The target was a bacterial head-tail adaptor protein: MKSRFSRYNDGMLYVCEQRQQDTDFSAVKNARSMKDLNKILKLAYEERSKRDEDIQFAESIGRSLSMKVKTRSNEKVDSTKKITIGDKLYSIINIDHDRTAKEMYLYLEEERTIK

The starting binder was a nanobody (VHH): QVQLQESGGGLVQPGGSLRLSCAASGSGAIIINMGWYRQVPGKERELVATINILGSTQFADSARGRFTISRGNAKNTVYLQMNNLKPEDTAVYYCWSYASSRGLENTWGQGTQVTVSS

Backbone model:
Amino acid sequence: MKSRFSRYNDGMLYVCEQRQQDTDFSAVKNARSMKDLNKILKLAYEERSKRDEDIQFAESIGRSLSMKVKTRSNEKVDSTKKITIGDKLYSIINIDHDRTAKEMYLYLEEERTIK
Amino acid sequence: QVQLQESGGGLVQPGGSLRLSCAASGSGAIIINMGWYRQVPGKERELVATINILGSTQFADSARGRFTISRGNAKNTVYLQMNNLKPEDTAVYYCWSYASSRGLENTWGQGTQVTVSS
Repeated sequence: MKSRFSRYNDGMLYVCEQRQQDTDFSAVKNARSMKDLNKILKLAYEERSKRDEDIQFAESIGRSLSMKVKTRSNEKVDSTKKITIGDKLYSIINIDHDRTAKEMYLYLEEERTIK
Repeated sequence: QVQLQESGGGLVQPGGSLRLSCAASGSGAIIINMGWYRQVPGKERELVATINILGSTQFADSARGRFTISRGNAKNTVYLQMNNLKPEDTAVYYCWSYASSRGLENTWGQGTQVTVSS
């Protein structure tokens, strides 16, 4: 049994939606700063080692796996969302749910640093 | 780019069933995830059910146990079987796909109305 004090101990992530611009008909999704993101949720996370299978999956779909994290499950988290950790913005490649443990793994591709 | 063709909505009595279908087409993209979200006017679009390229599924708590989701053999078609429908399931249901091309992109269908009314 893992110690309760060692779980989700690597920091906090934010789950984000891009703020809507209401003056332009063009649907430009262009998050250039933290203020362009609507943070809807904060989750504690634990960074997990990337397995060869994880890396191979990302490559098979044309992506690059930057980071793998584990959090408590939350149904507001889906692939339409972005993730921030510190000053970095990530896209979600995949979400793997462990329903028995009520946890989820997020497979993240770094998009860029935002200020 | 990915294009989505939805079908299967309509009017049904409480306790009834509907099956939604969605077919994705488009060259150059690898479809990672497909499924349905729904929206009631005045509210945010919410997850209903998704299935990924590996067959793993996710359901909103409100759908779990009543709805099932599956992909067709070619993995570019997704089906949502909705059973024991309730008035609170009334919404516009949007097919959604998540695909890798130049980047990771979301595509939405035009929506199909599901109405559960006695």

Residues are numbered sequentially along each chain, without an antibody numbering scheme. The site spanned a target helix carrying F57 and I61, a strand from S91 to H97, and loops including R63, S73 to T80, and R99. The binder initially met the helix with I30 and I32 of CDR1 and I53 and L54 of CDR2. CDR2 also reached the strand, while CDR3 and the framework covered parts of the strand and loops.

All structures and binding effects described here were computed; none was measured. Each design was made from, and compared with, the best so far, called the working design.

The first design, R102G, removed a CDR3 arginine whose backbone hydrogen-bonded to target R63. It was predicted to impair binding and was set aside. The glycine only grazed R63. Since the lost bond came from the main chain, glycine's flexibility may have loosened the loop that presented it.

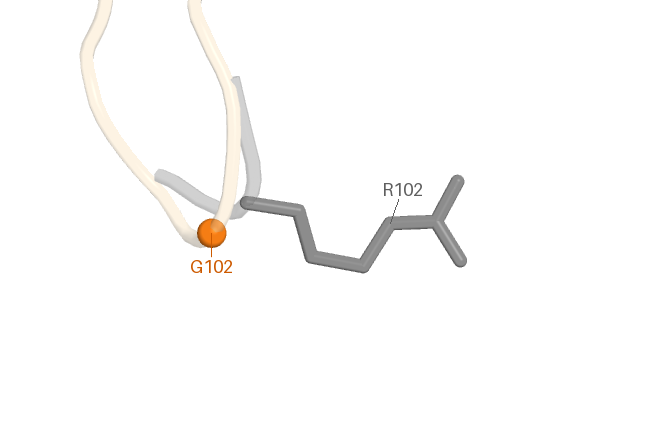
R102G is shown with no target residue near enough to draw; in the close-ups, old side chains are gray, new ones orange and target residues blue. In every panel, a dashed line is a polar contact in that particular model; a bond that most other predictions lack is treated as absent in the text.

I32V+L54V+L104I altered a residue in each CDR. I32 had rested on target I61, L54 on target F57, and L104 on target R63 and I93. The combination was predicted to impair binding severely, and no reliable pose emerged. The valines may have been too short to cover the helix, but the changes could not be judged separately.

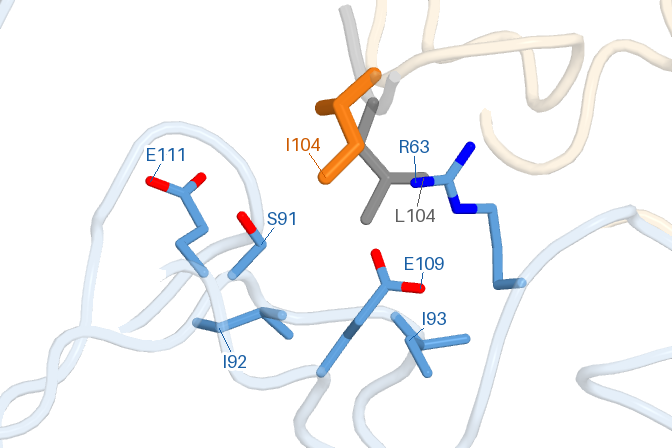
L104I, overlaid on the earlier pose, is shown with target R63, S91, I92 and I93.

In L54I+T57S+L104I, the same leucines, facing target F57 and target R63 and I93, became isoleucines, and CDR2 lost a threonine that skimmed target R99. Predicted binding was again greatly impaired, with no dependable placement. Isoleucine matches leucine in size but branches closer to the backbone, so shape may have mattered at either position.

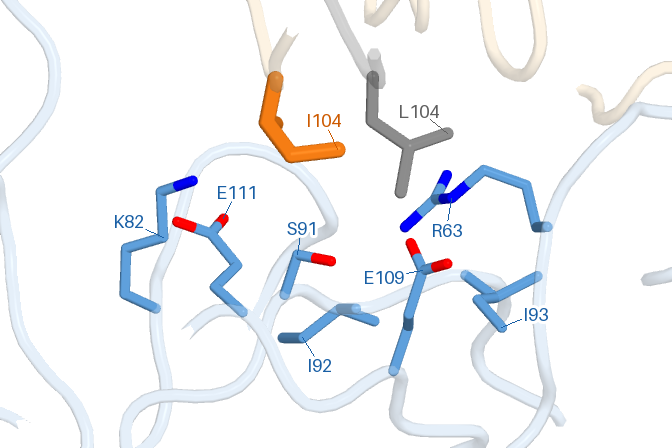
L104I is shown among target R63, S91, I92, I93 and E109.

N33D+Q58F changed a CDR1 asparagine at the fringe of target S79 and a CDR2 glutamine that packed against and hydrogen-bonded to target H97. The pair was predicted to improve binding and became the working design. D33 remained marginal, while F58 gave up the hydrogen bond but lay against target E75 as well as H97. The ring's broader surface was a plausible source of the gain, though D33 may have contributed.

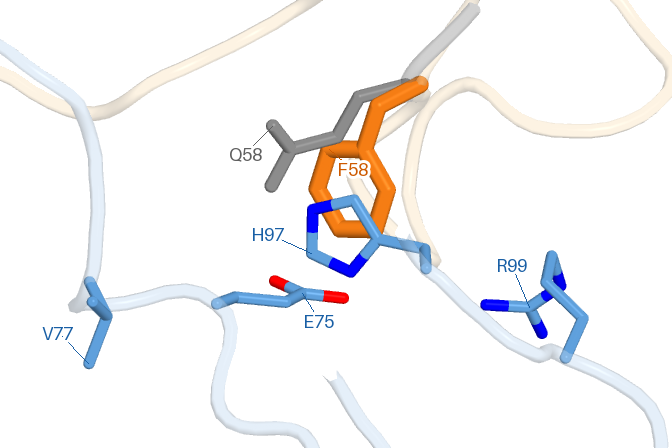
Q58F is shown with target E75, V77, H97 and R99.

Next came L54F+Y98F+R102G. L54 lay on target F57; Y98, in CDR3, lay on target S79 and hydrogen-bonded to the backbone of target I92; and R102 had its backbone bond to target R63. Together the changes were predicted to improve binding, and all were carried forward. F54 stayed on F57, F98 packed on S79 and target I93, and G102 made no lasting contact. Elsewhere, binder N52 gained hydrogen bonds to target N94 and I95, and framework L47 reached target E75, although CDR3 lost some contact with R63 and I93. These gains may have outweighed any cost of the glycine.

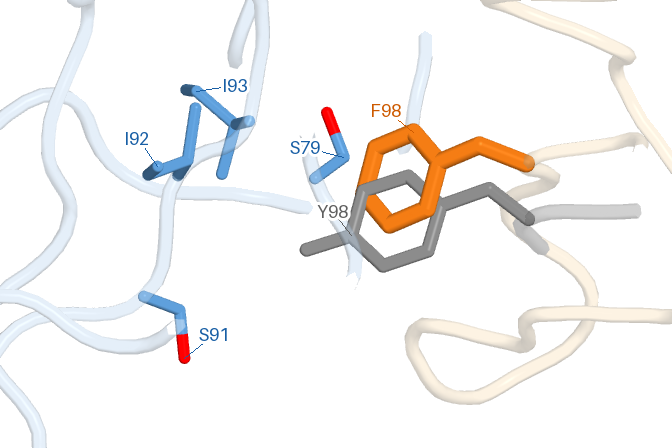
Y98F is shown with target S79, S91, I92 and I93.

F58I+G102D+L104N replaced the ring spanning target S73, N74, E75 and H97, the glycine that had no regular partner, and the leucine on target R63. A large impairment of binding was predicted, and the complex could not be modelled with confidence. Removing nonpolar surface at both 58 and 104 was one possible cause.

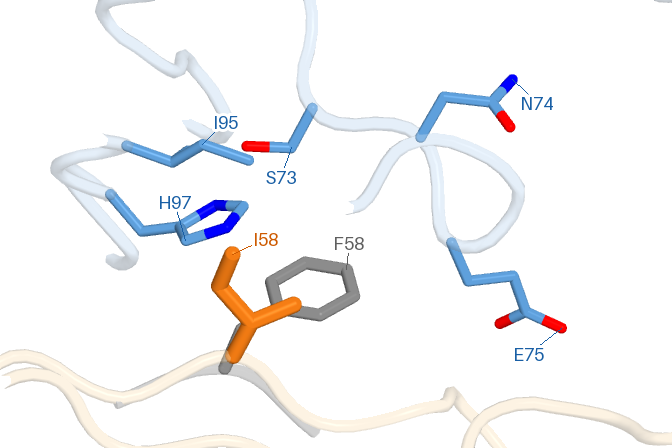
F58I, superimposed on the earlier pose, is shown with target S73, N74, E75 and H97.

S56Y+W96L+L104P involved a CDR2 serine hydrogen-bonded to the backbone of target H97, a CDR3 tryptophan on target S79 and T80, and the leucine on target R63. It was predicted to impair binding sharply and gave no trustworthy pose. Tyrosine might have crowded the strand, or proline distorted CDR3.

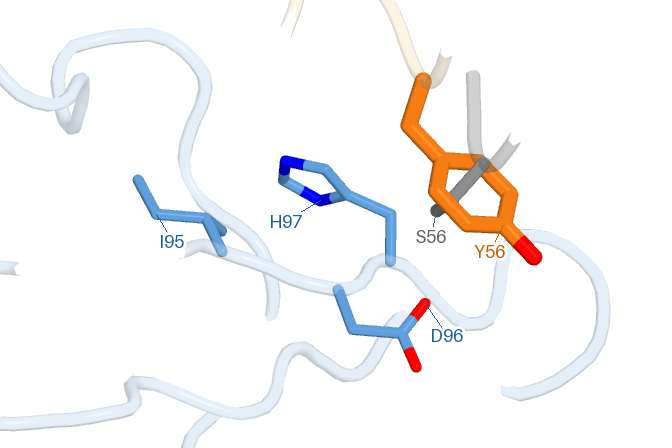
S56Y is shown beside target I95, D96 and H97.

N106L exchanged a CDR3 asparagine that packed on target T80. Predicted binding was essentially unchanged, and the working design stood. Leucine also packed on T80. Framework contacts with that loop grew, while CDR2 lost hydrogen bonds to target D96 and H97, so gains and losses may have cancelled.

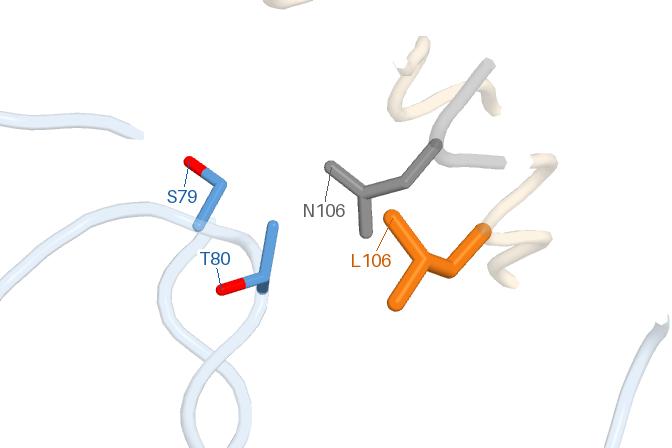
N106L is shown with target S79 and T80.

W96H placed a smaller, more polar ring where the binder's tryptophan had covered target S79 and T80. This change was predicted to improve binding and joined the working design. H96 retained only the T80 contact, so the contacts did not explain the gain. Histidine may simply have fitted more easily beside this polar loop.

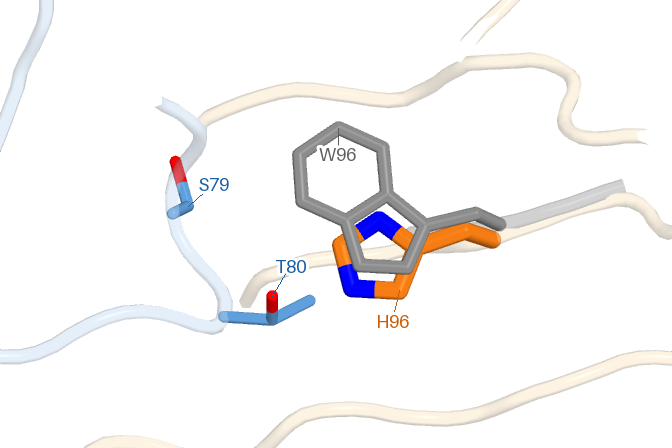
W96H is shown with target S79 and T80.

I32L+N52H+F54Y altered the binder's I32 and F54, on target I61 and F57, along with N52, which hydrogen-bonded to target N94, D96 and the I95 backbone. The set was predicted to impair binding heavily. L32 and Y54 kept their helix partners, but H52 bonded only to N94, and binder S56 lost its bond to target H97. Like charges also drew together, binder E44 near target E17 and binder R64 near target R99. A bulkier ring at 52 may have broken the polar fit to the strand.

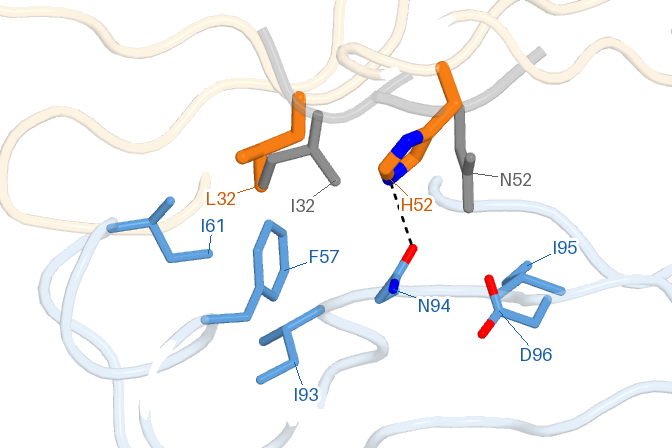
N52H and I32L are shown with target F57, I61, N94, I95 and D96.

G102R restored the original arginine in place of a glycine that now just brushed target R63. It was predicted to leave binding much the same, and glycine was kept. Arginine likewise only brushed R63, without regaining its backbone bond. Its earlier advantage apparently depended on the surrounding sequence.

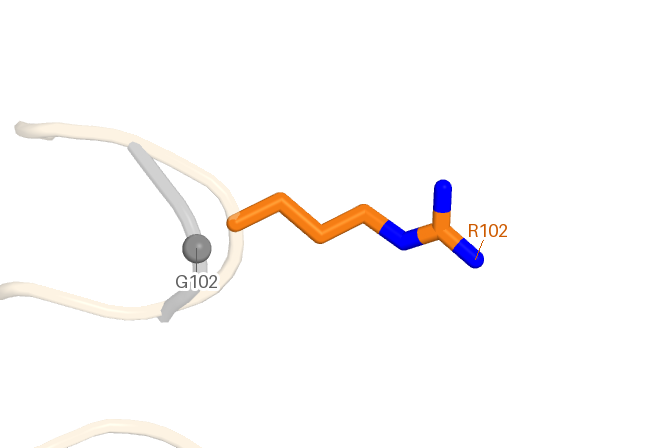
G102R is shown with no target residue close enough to appear.

F54H+S100N+G102D changed the ring on target F57, a CDR3 serine that packed on target I61 and bonded to its backbone, and the glycine near target R63. Binding was predicted to be strongly impaired. N100 preserved the serine's contacts and D102 found no stable partner, but H54 left F57 and only grazed target N94 and D96. Binder F98 also lost target I93. The loss of hydrophobic cover on F57 was a likely contributor.

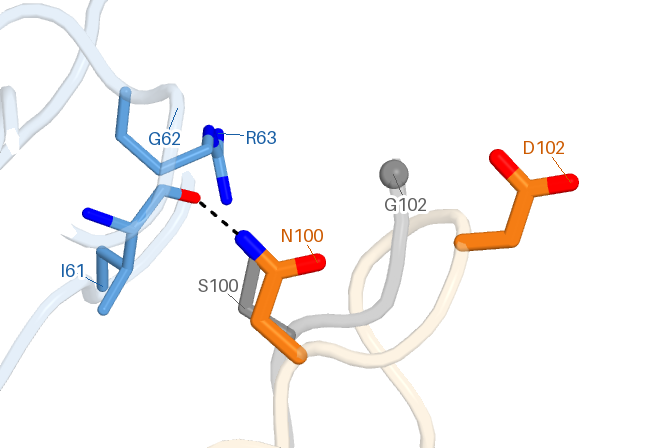
S100N and G102D are shown with target I61, G62 and R63.

S56K+L104F enlarged both the serine bonded to the backbone of target H97 and the leucine on target R63. The pair was predicted to impair binding greatly. K56 kept the backbone bond and formed a salt bridge with target D96, and F104 added target S91. However, binder N52 lost its bonds to target I95 and D96, L47 left target E75, and R64 approached target R99. Lysine may have competed with N52 for D96, gaining a salt bridge at the expense of a better arrangement.

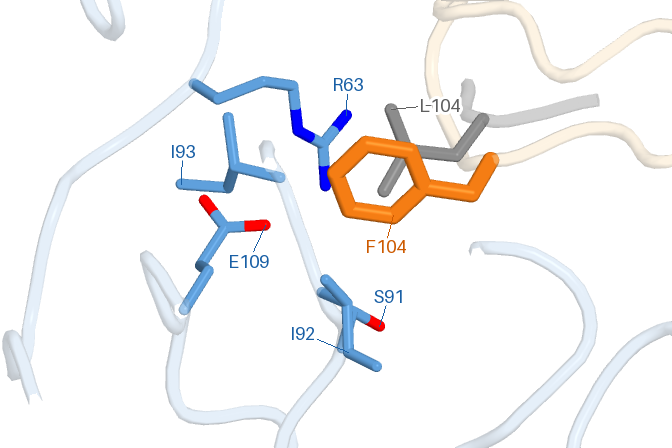
L104F is shown with target R63, S91, I92, I93 and E109.

F58N substituted a small amide for the ring lying across target N74, E75 and H97. The prediction was impaired binding. N58 still touched H97 and hydrogen-bonded to target R99, but the contacts with N74 and E75 disappeared, as did that of binder L47 with E75. Binder R64 again neared R99. This single change suggested that broad packing was worth more here than a hydrogen bond.

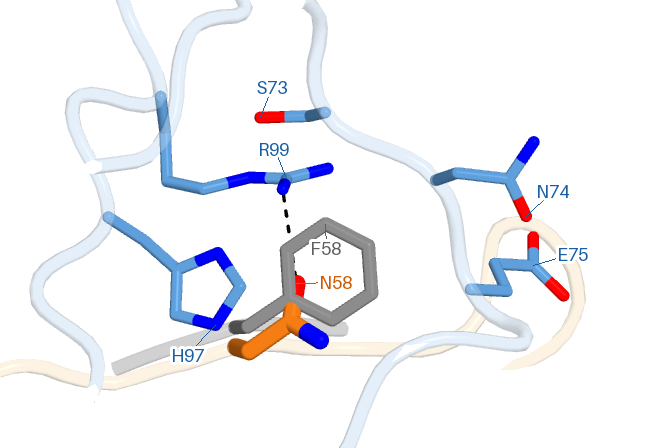
F58N is shown with target S73, N74, E75, H97 and R99.

T57N+F58Y+F98Y changed a binder threonine at the edge of target H97 and R99, the ring on target N74, E75 and H97, and the ring on target S79, I92 and I93. Little difference in binding was predicted, and the changes were not adopted. N57 hydrogen-bonded to R99. Y58 kept its packing, extended it to target S73 and bonded to the E75 backbone, while Y98 traded I93 for a bond to the I92 backbone. The rings appeared to tolerate hydroxyl groups, but the added bonds brought no net benefit.

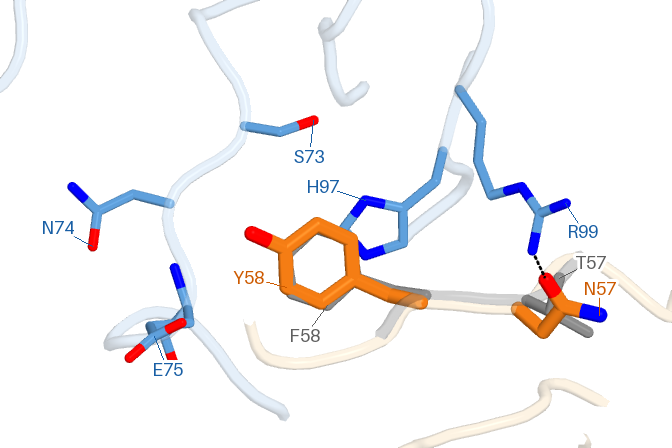
F58Y and T57N are shown with target S73, N74, E75, H97 and R99.

I53L+F54L+F59W altered the CDR2 pair on target F57 and a CDR2 phenylalanine on target R99. The combination was predicted to impair binding. Each replacement kept its partner, yet binder N52 and S56 lost hydrogen bonds to target D96 and H97, and L47 lost target E75. The new shapes may have shifted CDR2 along the strand.

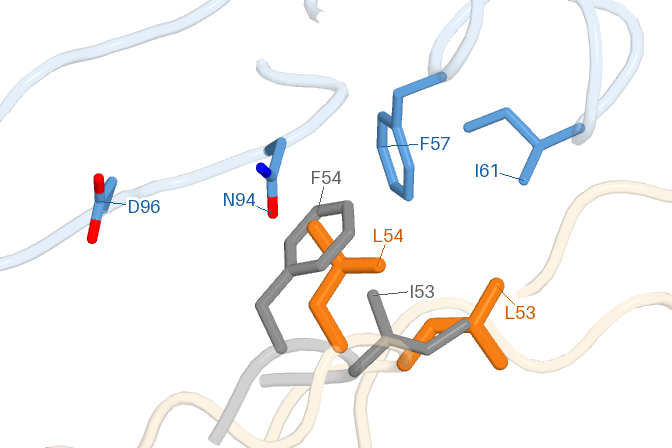
F54L and I53L are shown with target F57, I61, N94 and D96.

F58D+F98K+G102R introduced charges in place of the ring on target N74, E75 and H97, the ring on target S79, I92 and I93, and the glycine near target R63. This was predicted to impair binding severely. D58 bonded to H97 and formed a salt bridge with target R99, K98 bonded to the backbones of S79 and I92, and R102 stayed peripheral. Packing on N74, E75, I92 and I93 was lost, as were binder N52's bonds to target I95 and D96. Since G102R alone had been neutral, replacing the rings was the likelier cause, perhaps because charges are costly to bury.

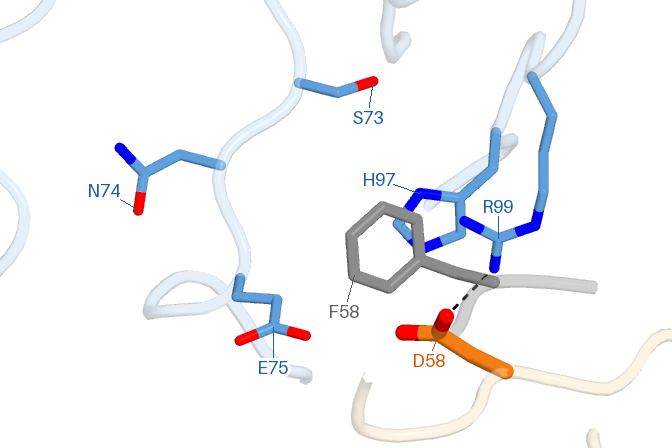
F58D is shown with target S73, N74, E75, H97 and R99.

N106S shortened the asparagine resting on target T80. It was predicted to have no appreciable effect on binding and was not retained. Serine made only glancing contact with target S79 and T80. With leucine also neutral, position 106 seemed to contribute little.

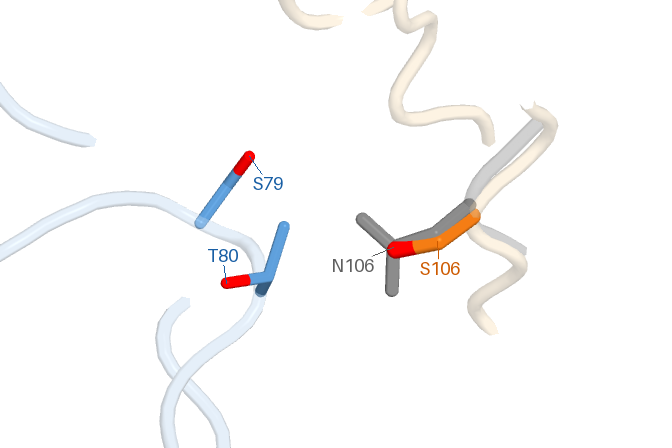
N106S is shown with target S79 and T80.

D33Y replaced the CDR1 aspartate, which in the working design hydrogen-bonded to target S79. The change was predicted to impair binding greatly. The nanobody adopted a different pose, with Y33 against target I61. The ring was probably too large for the space beside S79.

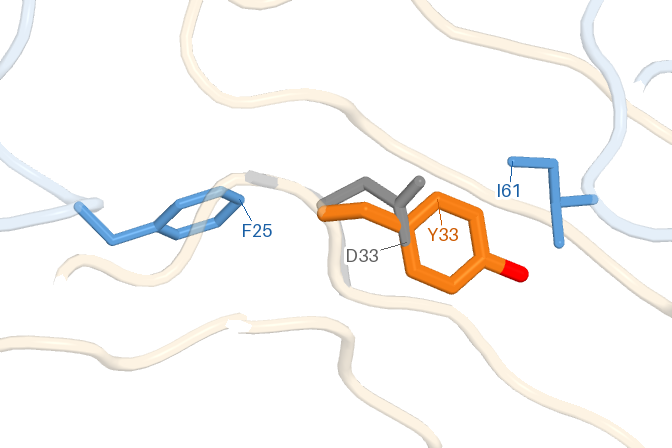
D33Y is shown with target F25 and I61, with the old binder overlaid on the new pose.

The best design overall carried N33D+L54F+Q58F+W96H+Y98F+R102G. It was predicted to bind far better than the starting nanobody, and its interface was modelled with confidence.

Its sequence was: QVQLQESGGGLVQPGGSLRLSCAASGSGAIIIDMGWYRQVPGKERELVATINIFGSTFFADSARGRFTISRGNAKNTVYLQMNNLKPEDTAVYYCHSFASSGGLENTWGQGTQVTVSS

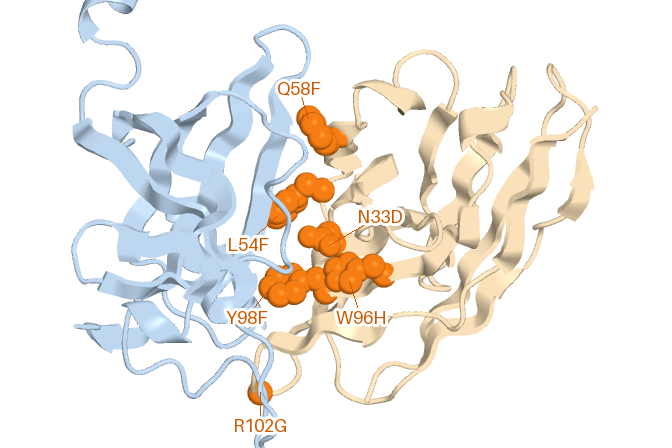
The whole final complex is shown with the target in pale blue, the binder in pale orange and the side chains that differ from the start as orange spheres.

Taken together, the predictions favored hydrophobic packing around a closely fitted polar center. Target F57 and I61 were covered by binder I30, I32, I53 and F54. An aromatic ring at binder 58 suited target N74, E75 and H97, and another at 98 suited target S79, I92 and I93. The compact N52 and S56 supplied hydrogen bonds along the target strand from N94 to H97. Beside target S79 and T80, the predictions preferred aspartate to tyrosine at binder 33, and histidine to tryptophan at 96. Leucine at 104, against target R63, was the cautious choice, since every design that replaced it fared much worse, although it was never changed alone. Position 106 was permissive, and 102 accepted glycine or arginine once the other changes were in place.

The predictions argued against bulk at binder 33 and, less directly, at 52 and 56. They also disfavored giving up the rings at 58 and 98, or hydrophobic cover at 54, for polar or charged groups. New hydrogen bonds and salt bridges did not, in these models, compensate for lost packing or for a disturbed fit between CDR2 and the target strand.